# Shaping a nanobody against a zinc ribbon protein

The starting design was a 114-residue nanobody that set all three of its binding loops (CDRs) against a helix and neighboring loops of a putative zinc ribbon domain-containing protein from Methanomicrobiaceae. All structures and outcomes here were computed, and none was confirmed by experiment.

Target sequence: MNEQNEELFCQSCGIRIKSSDEQGTEKDGSKSPHYCSYCYMRGEFLQADITVNEMIELSAVKANKINVMPYDEAKKLNSVVIPGLKRWRE

Starting nanobody: DVQLQESGGGLVQAGGSLRLSCAASGSIDDFDIVGWWRQAPGKEREFVARILSGGTITLADSVKGRFTISIDSAENTLALQMNRLKPEDTAVYYCFAVDGRKYWGQGTQVTVSS

Backbone model:
Amino acid sequence: MNEQNEELFCQSCGIRIKSSDEQGTEKDGSKSPHYCSYCYMRGEFLQADITVNEMIELSAVKANKINVMPYDEAKKLNSVVIPGLKRWRE
Amino acid sequence: DVQLQESGGGLVQAGGSLRLSCAASGSIDDFDIVGWWRQAPGKEREFVARILSGGTITLADSVKGRFTISIDSAENTLALQMNRLKPEDTAVYYCFAVDGRKYWGQGTQVTVSS
Repeated sequence: MNEQNEELFCQSCGIRIKSSDEQGTEKDGSKSPHYCSYCYMRGEFLQADITVNEMIELSAVKANKINVMPYDEAKKLNSVVIPGLKRWRE
Repeated sequence: DVQLQESGGGLVQAGGSLRLSCAASGSIDDFDIVGWWRQAPGKEREFVARILSGGTITLADSVKGRFTISIDSAENTLALQMNRLKPEDTAVYYCFAVDGRKYWGQGTQVTVSS
């Protein structure tokens, strides 16, 4: 179901998806119900070969760069949240 | 659009060294990920090394202890220092970068003779 909900979170990097413009795309161009456009376009992950630990770090660096959260706080939060996201489970 | 251009490839004897460079048309410090992949004839492209924008470096197990990856911000280049080369390292080496899109260089040939 790709119905819009008020609080969607990217199941790869953990960011909040606030509009369809921030959604990634499936192979056929339709909006992803699970992933943001920074992570997932046309059915593929842009960071396809990285580990969960690397995603934890990359997302924390990005949060710090855009002044959302200090790096250490972001990394601590991501270490709890990101491993449980759909992309990284299993 | 970002352009990546590799240089420094060539023929070297086993045990030798080469240093590859990758020049970028945009600022190399602005990418989320920069790195190197390689492809031997008849094989799929394989990961060699990458640097995340926070500075974390990851190397493939097959090259750990022999290869070093670095960024020269002043020259706006990504480098791969390859030491103690083996014939198994023979491949076309590709620079890559990611910022919300993937970018690939054209490749530079490395040939290691036994």

Numbering runs sequentially along each chain and follows no antibody scheme. In CDR1, Asp32 formed a salt bridge with target Lys62, and Ile33 rested on target Gln47. In CDR2, Arg50, Leu52 and Thr58 gathered around target Glu54. Framework Trp37 lay against target Asp49, and Lys102 of CDR3 against target Leu46.

## CDR3 and CDR2 along the target's loops

The predicted effect of R101G on binding was favorable, and the mutation was kept. Binder Arg101 had only grazed target Leu46, and glycine did the same, so the contacts do not explain the gain.

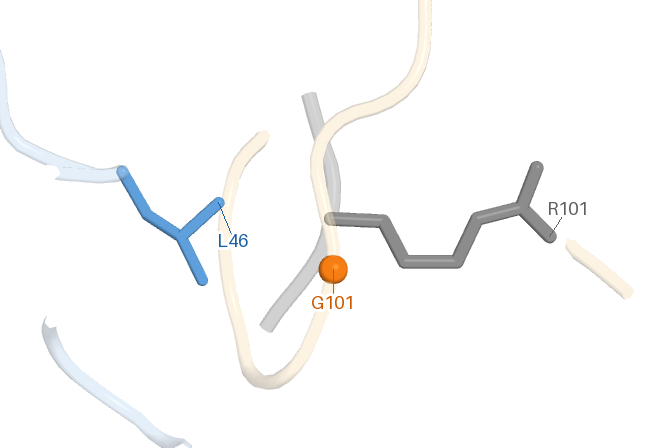
R101G beside target Leu46, with the old side chain in gray, the new one in orange and target residues in blue. The close-ups each come from a single predicted structure, whose polar contacts are dashed; the text follows the consensus of the predictions, so the two can differ.

When T58R/G100R was modeled, the complex was stabilized, making this the best design so far. Binder Arg58 replaced threonine's hydrogen bond to target Glu54 with a salt bridge and bonded to the backbone of target Asp49, which binder Arg50 released. Where Gly100 had hardly reached the target, arginine hydrogen-bonded to target Ser37 and lay against Tyr38. Either long side chain could account for the gain.

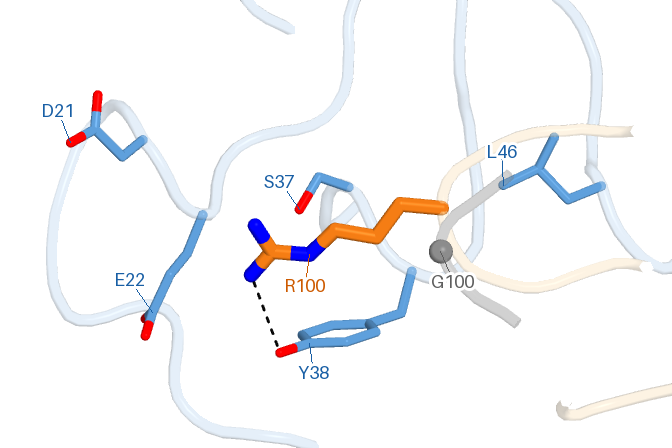
G100R with target Asp21, Ser37 and Tyr38.

With R58N/G101V, predicted affinity slipped, and the pair was dropped. Binder Asn58 hydrogen-bonded to target Glu54 but lost arginine's salt bridge and its bond to the target backbone. Val101, like glycine, only brushed target Leu46. Lost charge and reach at position 58 are a plausible cause, though the valine may have contributed.

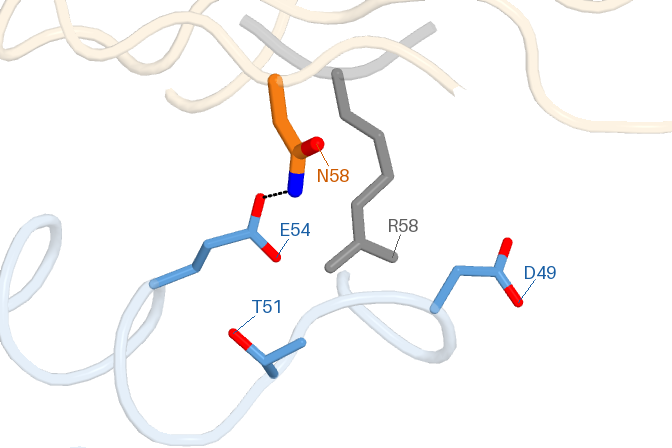
R58N with target Asp49, Thr51 and Glu54.

## Facing the target helix

For S53G/G54D, expected affinity fell far below that of the best design so far. Binder Ser53 had hydrogen-bonded to target Lys65, while Gly54 skimmed target Val61. The mutant could not be placed reliably, so its contacts are unknown. Moving a glycine within CDR2 may have changed the loop's preferred shape.

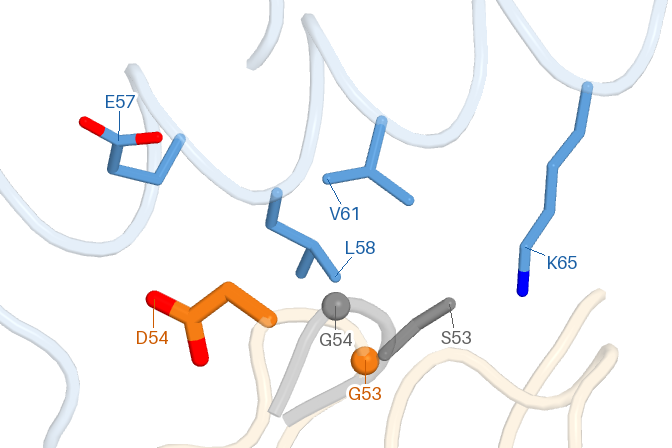
S53G/G54D with target Glu57, Leu58, Val61 and Lys65.

Set against the best design so far, D29E/R50L was far inferior in predicted binding. Binder Asp29 had bonded to target Lys65 through its backbone, and Arg50 had paired with target Glu54. No dependable binding arrangement emerged for the mutant. Leucine cannot form that salt bridge, which makes R50L the likelier cause, although it was not tested alone.

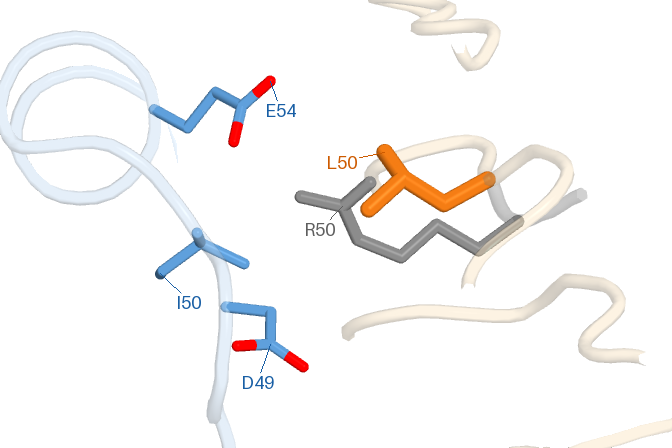
R50L with target Asp49, Ile50 and Glu54.

## Around target Tyr38 and Gln47

The computed effect of R100K/G101L on binding was detrimental. Binder Lys100 still leaned on target Tyr38 but lacked arginine's hydrogen bond to target Ser37. Leu101 found no lasting contact where glycine had brushed target Leu46. Positive charge alone may be insufficient at position 100, since lysine lacks arginine's broad array of hydrogen bond donors.

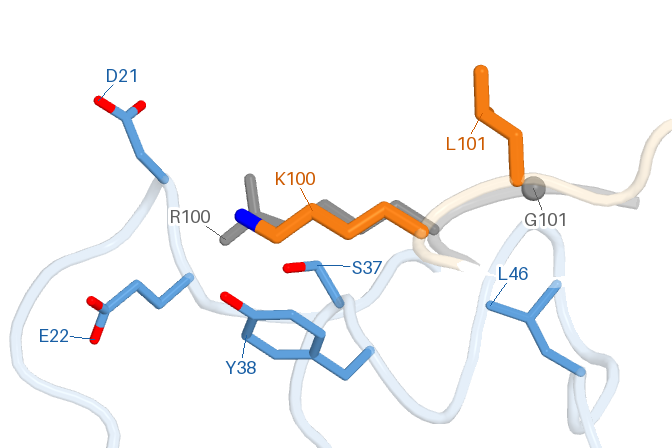
R100K/G101L with target Ser37, Tyr38 and Leu46.

When I33L/S53A was modeled, the complex was stabilized, and both mutations were carried forward. Binder Leu33 gave up isoleucine's contact with target Gln47, and Ala53 traded serine's bond to target Lys65 for glancing contact with Leu58 and Val61. The benefit may have been indirect: binder Asp32 settled against target Lys62, while binder Arg100 gained a salt bridge to target Asp21 and packing against Ser37.

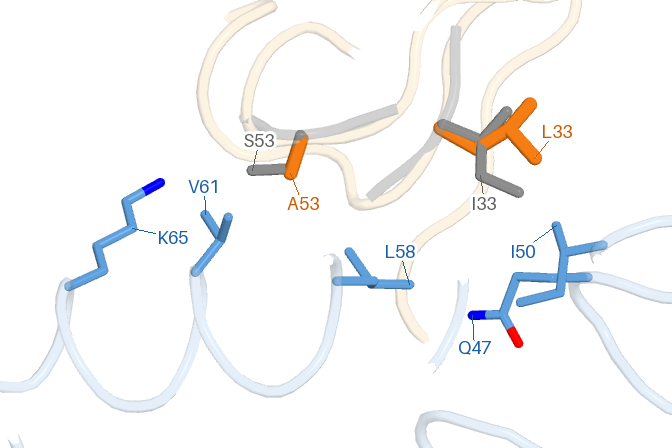
I33L/S53A with target Gln47, Leu58, Val61 and Lys65.

With L33I/R100G, predicted affinity dropped sharply. Binder Ile33 recovered its contact with target Gln47, but Gly100 surrendered arginine's hold on target Asp21, Ser37 and Tyr38. Elsewhere, binder Arg58 lost its bond to the target backbone, and binder Lys102 its salt bridge to target Glu44. Removing the arginine probably did much of the damage.

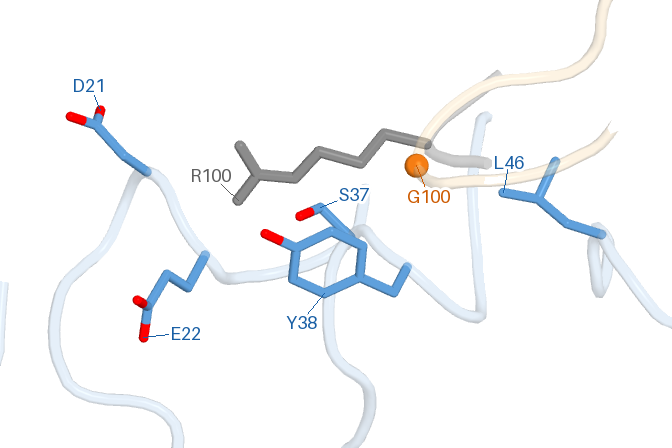
R100G with target Asp21, Ser37 and Tyr38.

For L33F, modeled affinity fell relative to the best design so far, so leucine stayed. Phenylalanine reached target Gln47, whereas leucine had no stable partner, but binder Arg100 lost its salt bridge to target Asp21 and its packing against Ser37. The bulkier ring may have made its own contact at the expense of CDR3's fit.

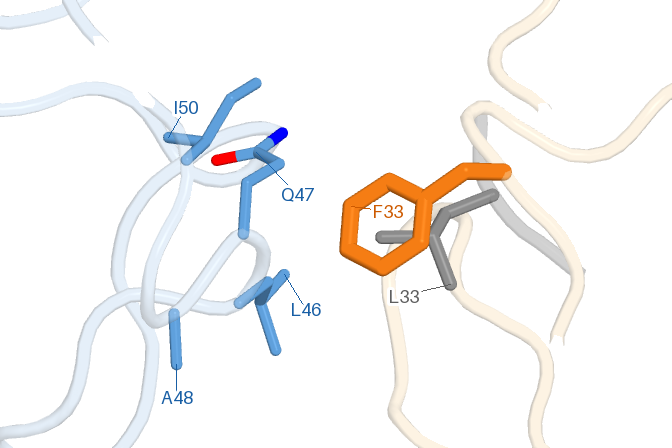
L33F with target Leu46, Gln47, Ala48 and Ile50.

## The target's Glu44 loop and the nearby helix

Compared with the best design so far, F31L/D99F/K102R was superior in predicted binding and took its place. Binder Phe99 lay against target Tyr38, which aspartate had scarcely touched. Arg102 kept lysine's salt bridge to target Glu44 and its contact with Leu46, adding hydrogen bonds to the target backbone at Phe45 and Leu46. Binder Val98 also came to rest on target Gln47. Position 31 had no persistent contact before or after, so the CDR3 changes offer the more direct explanation.

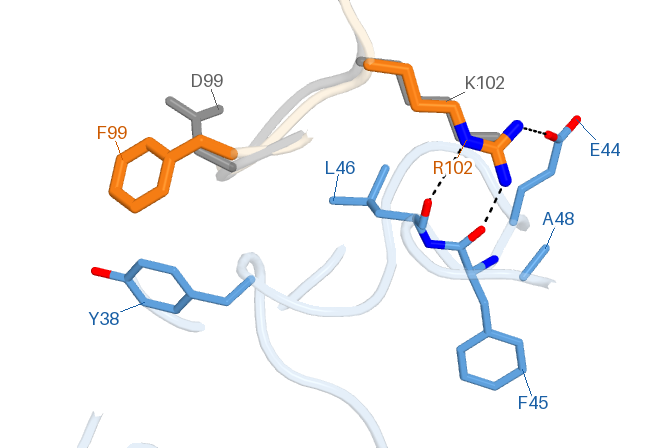
D99F/K102R with target Tyr38, Glu44, Phe45 and Leu46.

The predicted effect of D29Q/D32Q/R102M was strongly detrimental. Binder Gln29 preserved the backbone bond to target Lys65. Gln32 exchanged the salt bridge with target Lys62 for contacts with target Tyr38, Gln47 and Leu58. Met102 still touched target Leu46 but lost arginine's salt bridge and backbone bonds. New contacts, including a salt bridge from binder Asp30 to target Lys65, apparently could not make up for these losses.

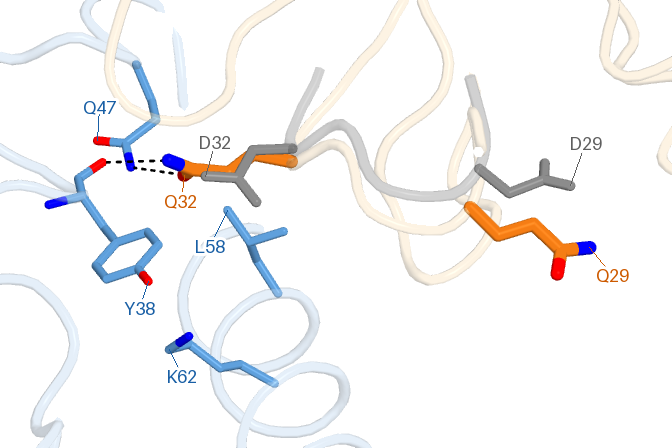
D29Q/D32Q with target Tyr38, Gln47, Leu58 and Lys62.

When D29W/L52V/F99Y was modeled, the complex was destabilized. Binder Trp29 retained the backbone bond to target Lys65, and Tyr99 stayed on target Tyr38. The shorter Val52 met target Leu58 in place of leucine's partners, Ile50 and Glu54. Binder Leu33, which by now rested on target Gln47 in the best design so far, lost that contact. Altered packing may explain the decline, but no mutation was isolated.

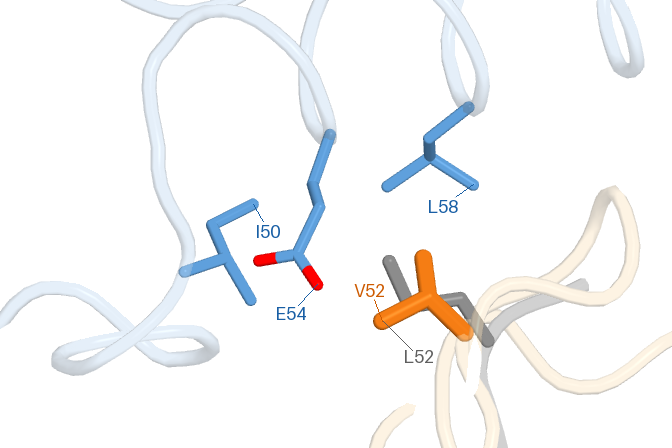
L52V with target Ile50, Glu54 and Leu58.

## CDR3 beside target Ser37 and Tyr38

With R100Y alone, expected affinity fell steeply. Tyrosine kept the contact with target Tyr38 but lost arginine's hydrogen bonds to target Ser37 and the Asp21 backbone. Binder Leu33 and Val98 also came away from target Gln47, and binder Phe99 from target Tyr38, suggesting that the rigid ring disturbed the surrounding fit.

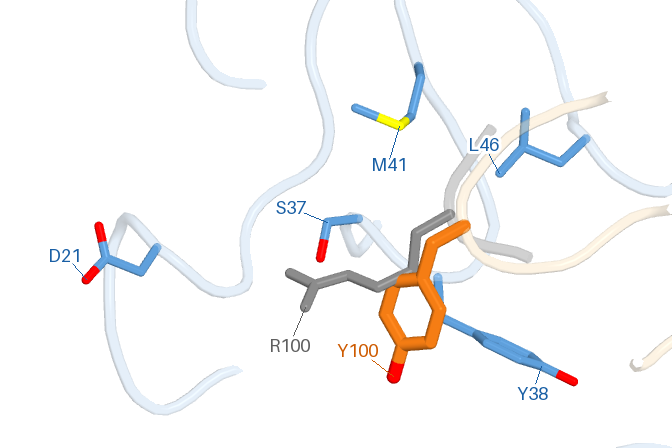
R100Y with target Asp21, Ser37, Tyr38 and Met41.

For R100V, predicted affinity fell below that of the best design so far. Valine likewise touched target Tyr38 without making arginine's hydrogen bonds, but the neighboring contacts survived. That may be why it cost less than tyrosine, and it suggests that arginine's polar tip mattered in its own right.

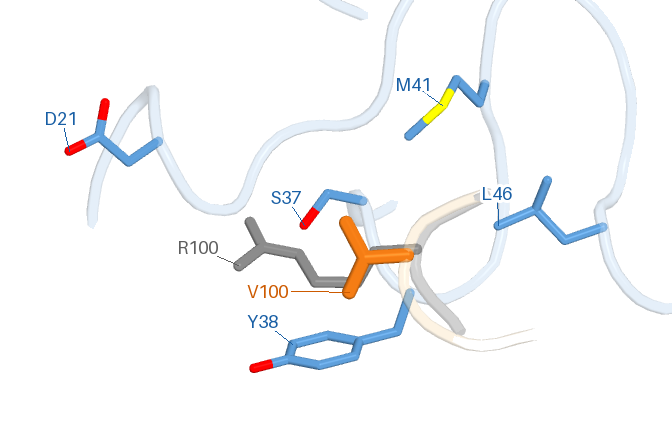
R100V with target Asp21, Ser37, Tyr38 and Met41.

Set against the best design so far, F99E was inferior in computed binding. Binder Phe99 had pressed against target Tyr38, whereas glutamate made no sustained contact. Like the original aspartate, it seemed a poorer partner for that ring than an aromatic side chain.

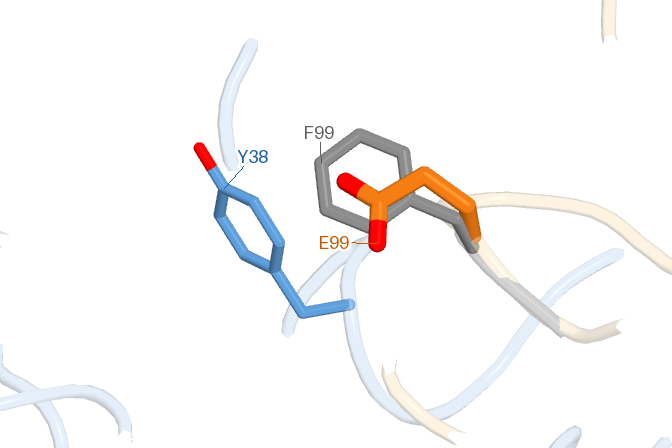
F99E with target Tyr38.

The modeled effect of R58K/V98L/R100L was severely detrimental. Binder Arg58 had engaged target Asp49 and Glu54, Val98 had rested on target Leu46 and Gln47, and Arg100 had held target Asp21, Ser37 and Tyr38. The mutant's placement was too uncertain to assign new contacts. Leucine's side chain cannot hydrogen-bond, which fits the other losses at position 100, but all three changes may have mattered.

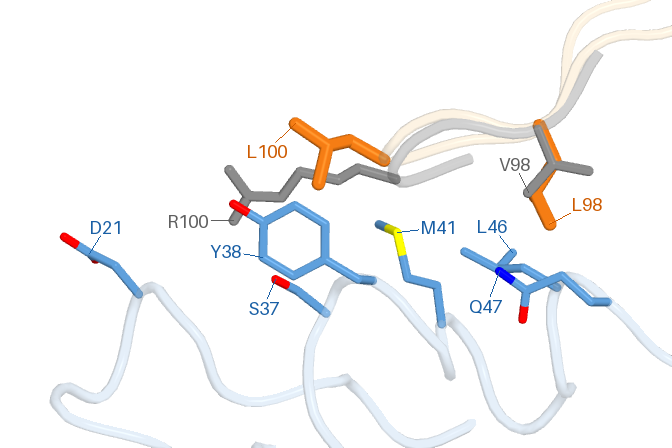
V98L/R100L, with the mutant laid onto the earlier design's pose, beside target Ser37, Tyr38, Leu46 and Gln47.

## The interface as a whole

The best design overall carried F31L/I33L/S53A/T58R/D99F/G100R/R101G/K102R. It was predicted to bind far better than the starting nanobody, with a confidently modeled interface.

Final nanobody: DVQLQESGGGLVQAGGSLRLSCAASGSIDDLDLVGWWRQAPGKEREFVARILAGGTIRLADSVKGRFTISIDSAENTLALQMNRLKPEDTAVYYCFAVFRGRYWGQGTQVTVSS

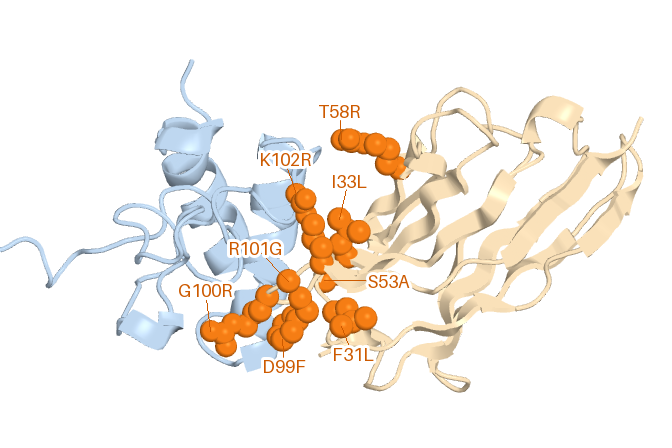
The final complex, with the target in pale blue, the binder in pale orange and side chains that differ from the start as orange spheres.

The predictions favored arginines that reached the target's acidic side chains and exposed backbone. The clearest case was binder Arg100, spanning target Asp21, Ser37 and Tyr38. With support only from combined mutations, they also favored binder Arg50 and Arg58 at target Glu54, Arg102 along target Glu44 to Leu46, and an acidic Asp32 opposite target Lys62.

Around these charges, they favored well-fitted nonpolar groups on the binder: phenylalanine at 99 against target Tyr38, Val98 and Leu33 against target Gln47, and Leu52 against target Ile50. They argued against replacing Arg100, placing an acid at 99 or putting phenylalanine at 33, and, less directly, against removing salt bridges or moving the glycine at binder position 54.